The target was a histidine phosphatase family protein.

Target sequence: MLRHCGAVARTSAQDGEADRPLTAAGRVQAGLLADILAAYGPAAVLSSPSLRCMETVDPYCRRAGVAVEVVPALSEEGHAEQPGAAAELIKVLVADGTPVIVCTHRPVLPGLLAAVGRDAQPGRDHGELLLPGEFVALHVADGRVAAADRHAPYPTGG

Starting minibinder sequence: MLEWRKSNGYYYLFYKSSKGERLVAEMRVLSNGDIDTDFTSYANRSGELAKAAIKAAEEMRKKLFQ

Folding the sequences together gives this model.
Amino acid sequence: MLRHCGAVARTSAQDGEADRPLTAAGRVQAGLLADILAAYGPAAVLSSPSLRCMETVDPYCRRAGVAVEVVPALSEEGHAEQPGAAAELIKVLVADGTPVIVCTHRPVLPGLLAAVGRDAQPGRDHGELLLPGEFVALHVADGRVAAADRHAPYPTGG
Amino acid sequence: MLEWRKSNGYYYLFYKSSKGERLVAEMRVLSNGDIDTDFTSYANRSGELAKAAIKAAEEMRKKLFQ
């Protein structure tokens, strides 16, 4: 599970929210992520339709020669409309066990983690939320998550 | 270059260089036997270091799961 890299902030309006691109720093993060994600071997790519998610996975997709599958349920808008859809998808992917990269947004992530039994524990603070460009690799065995690798983003504050 | 150190039931992966050593990952065996690893931002400074750290974590997990 990957949160998109750093994107250009909007000032006040929501118009063009899906069109916010990565910053220069976000593009550096995306380039490094391609190498890091490739270390886990080949994977299919599912992404939110937002530009910032699409740009985050693009370096990996070019390197691996794979097309991105656009999944509206991974967008903030799609999640607001059907809050359970992304969680249902992740449960299917875990049951299947096929390697997949899922790129999405902060509001979608808690439901995904809960769906695989990795939700926030009582008393844990905000350190459980993924930062832009941060990801968790879930190792699936026999239809369940048996290990999780959390990767802090580069370079998000030193 | 990469070296594991065990302390208080946690496993720490260090990268050793001429400039010193830096923490790259912390691995924990959970009470249910699952293994979780946190890779630091230093681990993700280059694809080469990240790849080596991921492989080291895979090897340690295999050792701990056997």

All structures and binding outcomes here were predicted by computation, and none was measured.

The first variant combined D38Y, R45S and F65R. In the starting binder, Asp38 grazed target Arg150, Arg45 lay against target Tyr154, and Phe65 just reached target Ala146. Computed binding went up, and this variant became the incumbent. Tyr38 rested on target Arg150 and Ala152, Ser45 kept the Tyr154 contact, and Arg65 hydrogen-bonded to the Ala146 backbone. The ring's broader packing and the new hydrogen bond may both have helped.

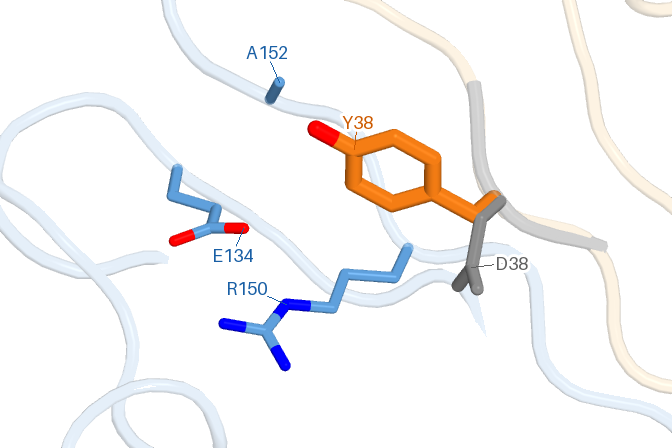
D38Y beside target Glu134, Arg150 and Ala152, with the old side chain gray, the new one orange and target residues blue. Each close-up shows one of several predicted models, with close polar atoms joined by dashes; the text follows the consensus of the predictions, so the two can differ.

Next came F39W, E58K and R61K. Binder Phe39 lay against target Asp149 and His151, Glu58 had no steady partner, and Arg61 touched target His139 and formed a salt bridge with Asp149. The variant was expected to be a much weaker binder. Lys61 kept the bridge and Lys58 stayed unengaged. Trp39 added contact with target Arg150, but binder Asn44 lost its hold on His151, suggesting that the larger ring disturbed its neighbors.

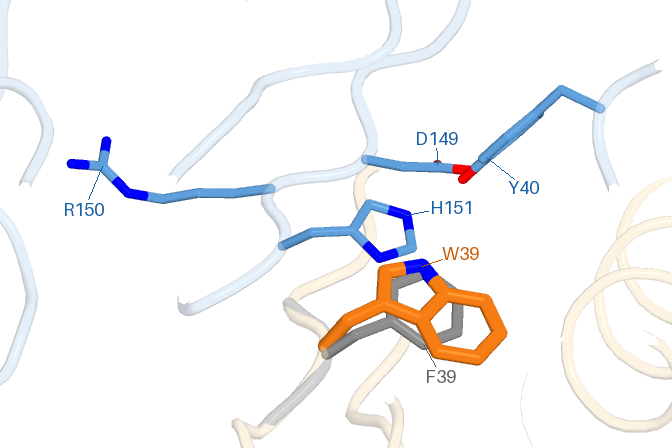
F39W among target Tyr40, Asp149, Arg150 and His151.

D36G and S41Y replaced an aspartate that bonded to target Arg118 and the Ala148 backbone, and a serine resting on target Pro155. The pair was predicted to diminish binding. Gly36 only brushed the target, while Tyr41 found no partner beyond Pro155. Glycine may have loosened the binder's strand as well as removing the side chain's polar contacts, though bulk at position 41 could also have contributed.

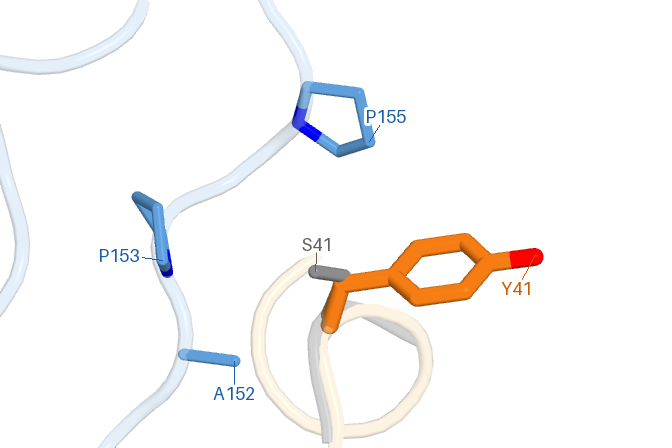
S41Y near target Ala152, Pro153 and Pro155.

N32R, Y38F and I54V were tried together. Binder Asn32 skimmed target Arg144, Tyr38 covered target Arg150 and Ala152, and Ile54 nestled against target Tyr40 and His151. Computed binding went down. Arg32 made no lasting contact, and Phe38 kept the tyrosine's partners and added target Arg124. Val54 touched target Ala39 and Tyr40 but no longer His151, so valine may have been too short to fill this site.

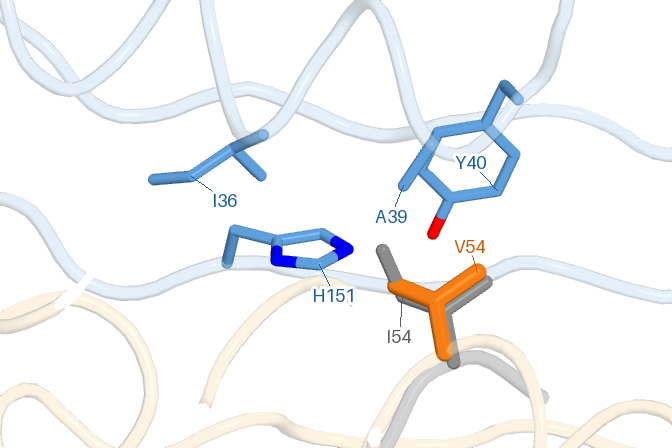
I54V with target Ile36, Ala39, Tyr40 and His151.

T37I and R65H altered a threonine whose backbone paired with target Ala148 and Arg150, and the arginine bonded to target Ala146. The combination was computed to be unfavorable. Ile37 stayed paired and touched target Asp149, but His65 had no steady contact, and binder Ile35 lost its backbone bonds to Ala146 and Ala148. Either edit could have loosened that end of the paired strands.

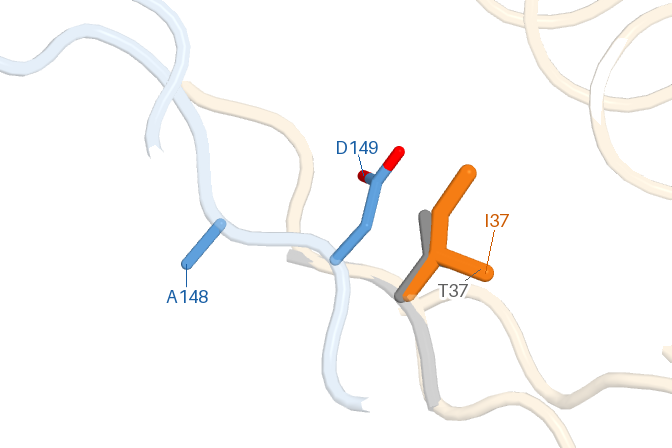
T37I beside target Ala148 and Asp149.

Another variant carried D36M, F39K and I54K. Binder Asp36 had paired with target Arg118, while Phe39 and Ile54 both leaned on target His151. These edits were expected to reduce affinity sharply. No reliable bound arrangement emerged, so the new contacts could not be read. Placing charged lysines where hydrophobic side chains had met the target was a plausible cause.

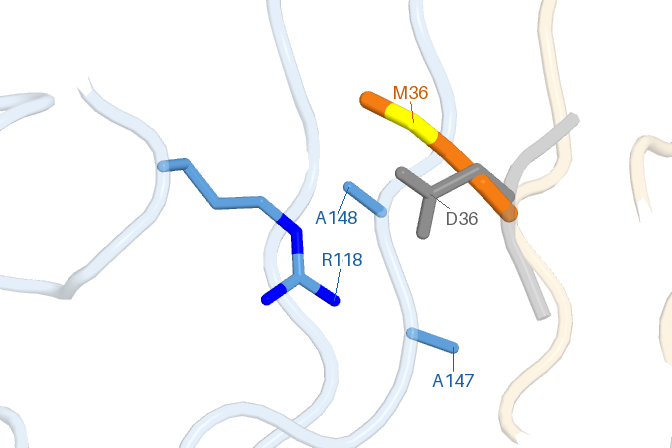
D36M overlaid on the incumbent's pose, with target Arg118, Ala147 and Ala148.

Y38W and I54V revisited the binder's tyrosine on target Arg150 and Ala152 and its isoleucine on target Tyr40 and His151. The result was expected to be a weaker binder. Trp38 reached target Arg124 but left Ala152, and Val54 again traded His151 for target Ala39. The repeat cast suspicion on valine without isolating it.

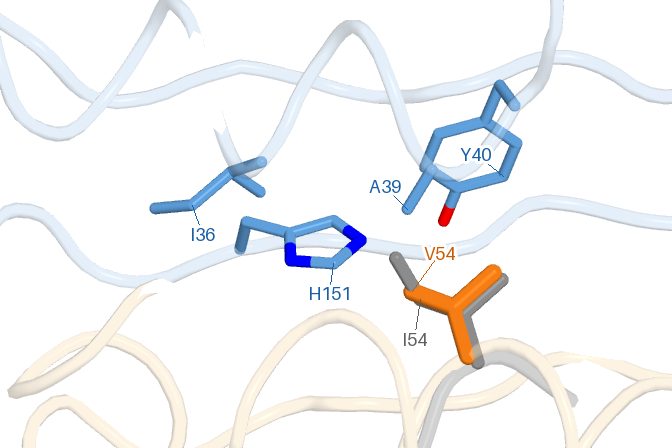
I54V amid target Ile36, Ala39, Tyr40 and His151.

T37H and F39A changed binder residues whose backbones paired with target Ala148, Arg150 and Ala152, with the Phe39 ring also covering target Asp149 and His151. Computed binding went down steeply. The pairing survived and His37 hydrogen-bonded to Asp149, but the new alanine no longer reached that residue, and binder Asp36 lost its bond to Ala148. Backbone pairing apparently could not make up for the missing ring.

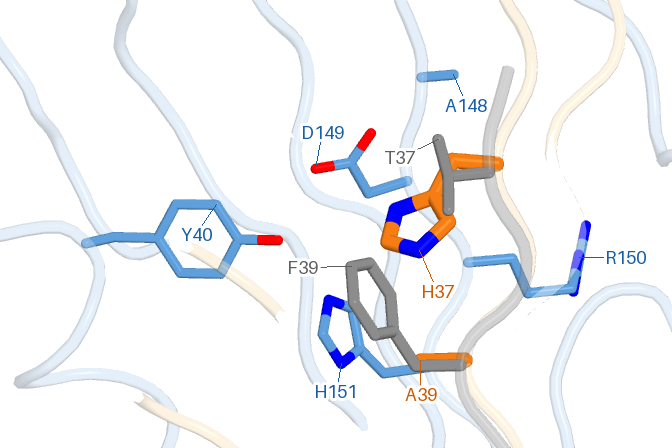
F39A and T37H with target Tyr40, Ala148, Asp149, Arg150 and His151.

I54V returned alongside R65F, shortening the side chain on target Tyr40 and His151 and replacing the arginine bonded to target Ala146. Together they were predicted to diminish binding. Val54 once more lost His151, and the restored Phe65 lay against Ala146 with no way to donate a side-chain hydrogen bond. Either loss could have explained the result.

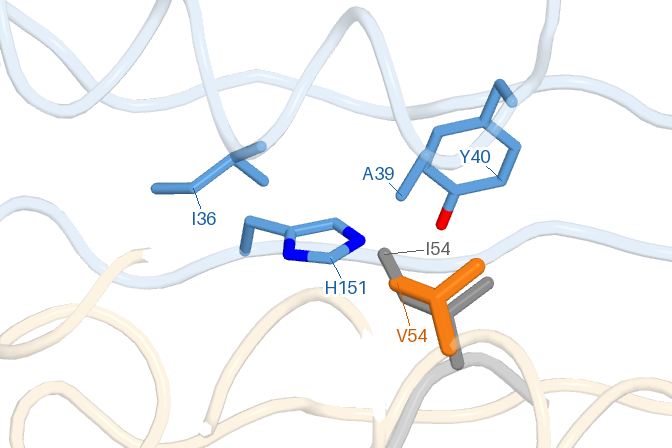
I54V facing target Ile36, Ala39, Tyr40 and His151.

In the variant with R5Y and F39W, the outgoing Arg5 had no stable target contact, whereas Phe39 sat on target Asp149 and His151. The edits were computed to be unfavorable. Tyr5 remained unengaged. Trp39 again picked up target Arg150, while binder Asn44 lost its hydrogen bonds to target His151 and Ala152. Crowding by tryptophan seemed the likelier cause, despite its extra contact.

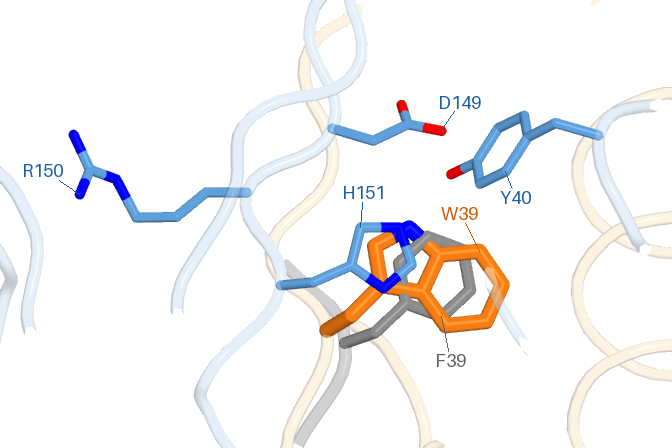
F39W against target Tyr40, Asp149, Arg150 and His151.

D34W, F39K and T40W followed. Binder Asp34 formed salt bridges with target Arg118 and Arg144, Phe39 packed and paired along the target strand, and Thr40 grazed target Ala152. This set was expected to reduce affinity. The binder shifted, with Trp34 lying on target Gly117, Arg118 and Ala146, and Lys39 losing the backbone pairing. Trp40 took over the contacts with target Asp149 and His151, perhaps partly replacing the phenylalanine.

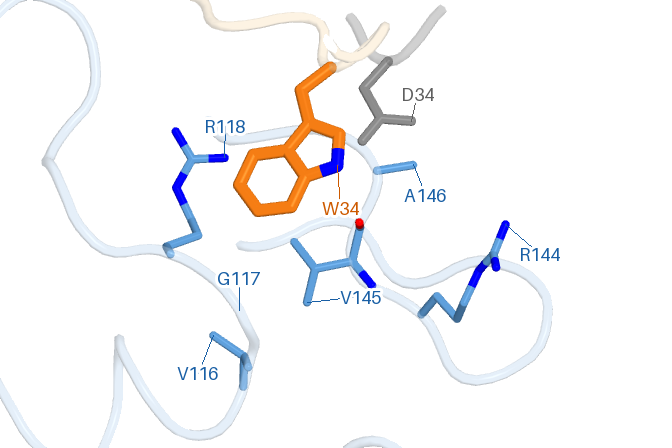
D34W near target Gly117, Arg118, Arg144 and Ala146.

D34Q and E58Q neutralized the aspartate bridging target Arg118 and Arg144 and a glutamate with no steady partner. Computed binding was essentially unchanged, and the incumbent stayed. Gln34 hydrogen-bonded to target Arg118 and the Val145 backbone, while Gln58 brushed target His139. Neutral hydrogen bonds seemed able to stand in for the salt bridges.

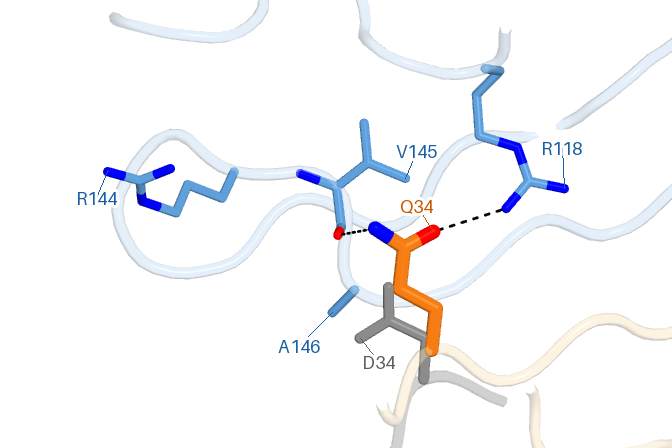
D34Q with target Arg118, Arg144, Val145 and Ala146.

I35L and E58S changed an isoleucine whose backbone paired with target Ala146 and Ala148, along with the same free glutamate. Predicted affinity held about level, and neither edit was kept. Leu35 only skimmed target Ala146 through Ala148, and Ser58 found no partner. The contacts did not explain why the looser pairing cost so little.

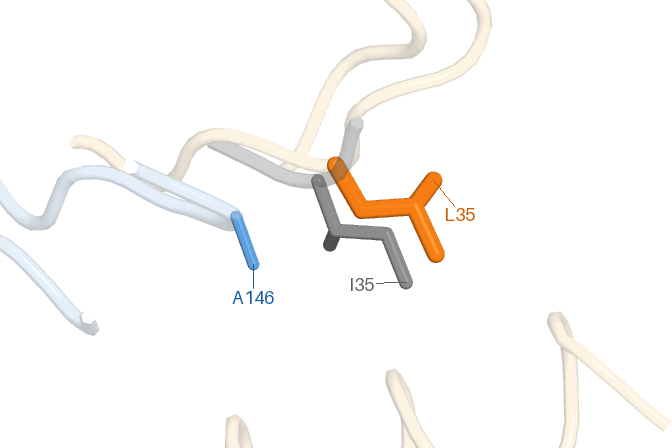
I35L next to target Ala146.

F39I, N44Y and K51L came as a group. Binder Phe39 covered target Asp149 and His151, Asn44 touched target Ile36 and bonded to His151 and Ala152, and Lys51 rested on target Ala39. The group was computed to be strongly unfavorable. Ile39 lost Asp149, Leu51 moved onto Ile36, and Tyr44 spread to target Pro153, while binder Ser45 and Ala50 lost their packing. Losing the ring at 39 and adding bulk at 44 may both have hurt.

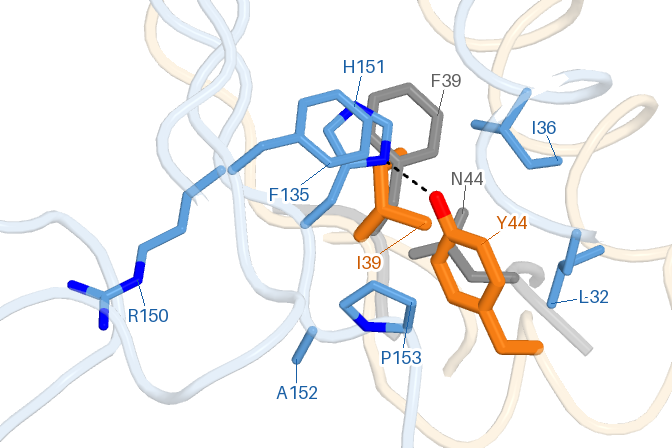
N44Y and F39I near target Ile36, Arg150, His151, Ala152 and Pro153.

N44Y was then combined with I35M and S41F. Binder Ile35 paired with the target strand, Ser41 touched target Pro155, and Asn44 bonded to target His151 and Ala152. Computed binding went down. Met35 and Phe41 kept the old contacts, but Tyr44 lacked the Ala152 bond, and binder Arg65 let go of target Ala146. Binder Ser45 and Ala50 again parted from target Tyr154 and Ile36, as though tyrosine propped the surfaces apart.

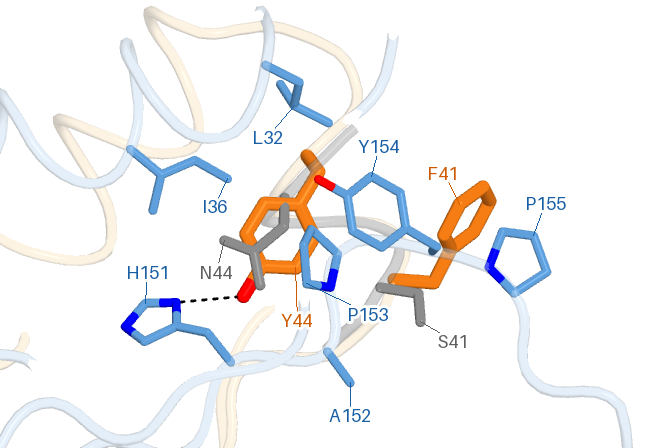
N44Y and S41F with target Leu32, Ile36 and His151 through Pro155.

S17D and D36N altered a loop serine with no steady contact and the aspartate that engaged target Arg118 and Ala148. The variant was expected to bind about as well as the incumbent and was not adopted. Asp17 stayed free, Asn36 hydrogen-bonded to Arg118, and binder Asp34 lost its bridge to that arginine. A polar contact here appeared sufficient without the charge.

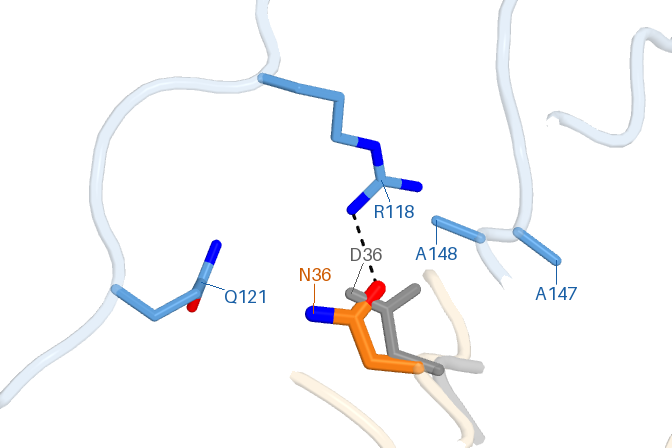
D36N beside target Arg118, Gln121, Ala147 and Ala148.

S41A and N44S trimmed the serine on target Pro155 and the asparagine that met target Ile36, His151 and Ala152. The pair was predicted to boost binding, and the variant became the incumbent. Ala41 stayed on Pro155. Ser44 kept the bond to the Ala152 backbone and exchanged Ile36 and His151 for target Tyr154. Smaller side chains may have seated this binder helix better, and alanine's preference for helices could also have helped.

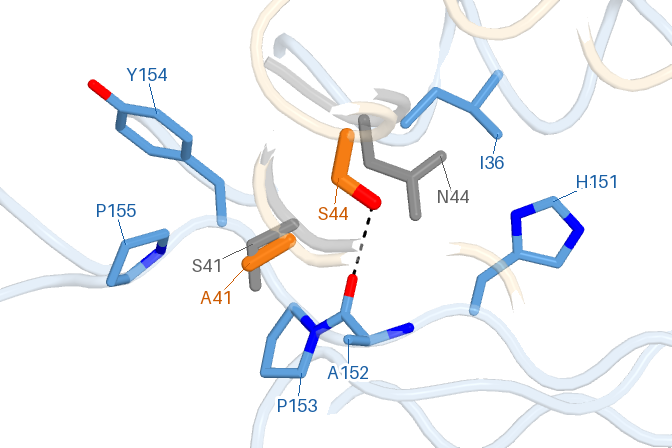
N44S and S41A with target Ile36 and His151 through Pro155.

On that background, S31P and R61K replaced an unengaged loop serine and the arginine that held target His139 and Asp149. Computed binding scarcely moved, leaving the incumbent in place. Pro31 made no steady contact, while Lys61 preserved both the hydrogen bond to His139 and the salt bridge to Asp149. Either positive side chain seemed to suit this site.

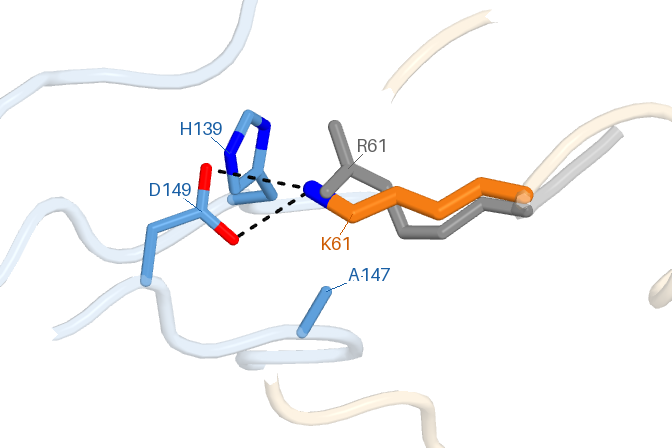
R61K near target His139, Ala147 and Asp149.

F14Y, K16I and K51A changed two binder strand residues with no lasting target contact and the lysine resting on target Ala39. They were predicted to leave affinity much the same and were not carried forward. Tyr14 and Ile16 remained unengaged, and Ala51 only grazed Ala39, suggesting that the lysine's packing had contributed little.

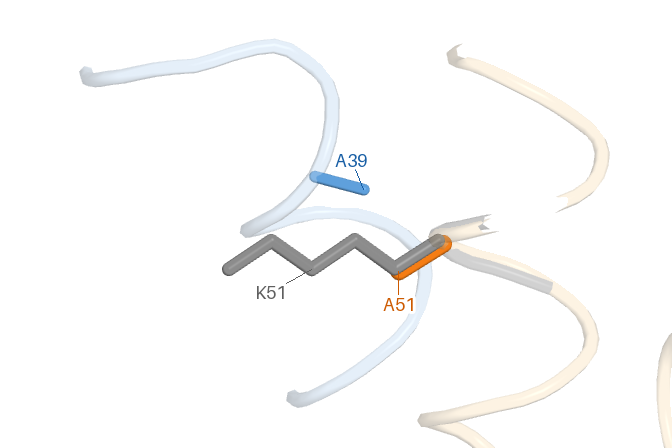
K51A opposite target Ala39.

The best design overall carried D38Y, S41A, N44S, R45S and F65R. It was expected to be a much stronger binder than the starting design, and its interface was predicted with confidence.

Final sequence: MLEWRKSNGYYYLFYKSSKGERLVAEMRVLSNGDIDTYFTAYASSSGELAKAAIKAAEEMRKKLRQ

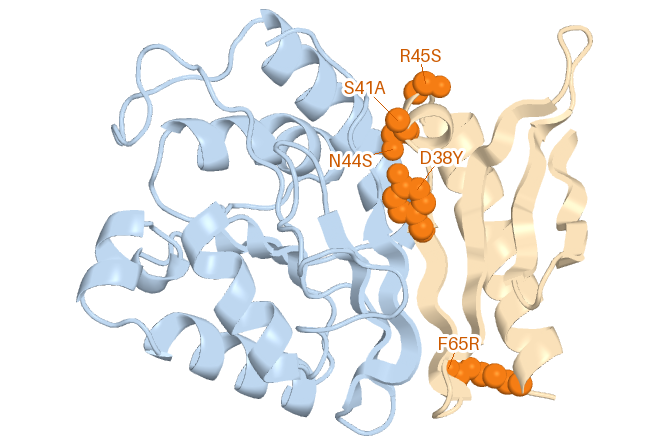
The whole final complex, with the target pale blue, the binder pale orange and side chains that differ from the start as orange spheres.

The predictions favored a binder strand that paired its backbone with target Ala146 through Ala152, using binder positions 35, 37 and 39. Beside that pairing, they favored binder Phe39 on target Asp149 and His151, and binder Ile54 on target Tyr40 and His151. Every variant that replaced either residue lowered computed binding, although each carried other edits too. Binder Tyr38 added aromatic packing on target Arg150 and Ala152.

Around this core, the preferred binder offered acidic or amide side chains at 34 and 36 toward target Arg118, a positive side chain at 61 for target Asp149, and arginine at 65 for the backbone of target Ala146. Small residues at binder positions 41, 44 and 45 suited the target loop from Ala152 to Pro155. On the evidence of combined edits, the predictions argued against aromatic bulk at binder positions 41 and 44, glycine at 36, larger replacements for Thr37, valine or lysine at 54, and giving up phenylalanine at 39, even when the replacement touched more of the target.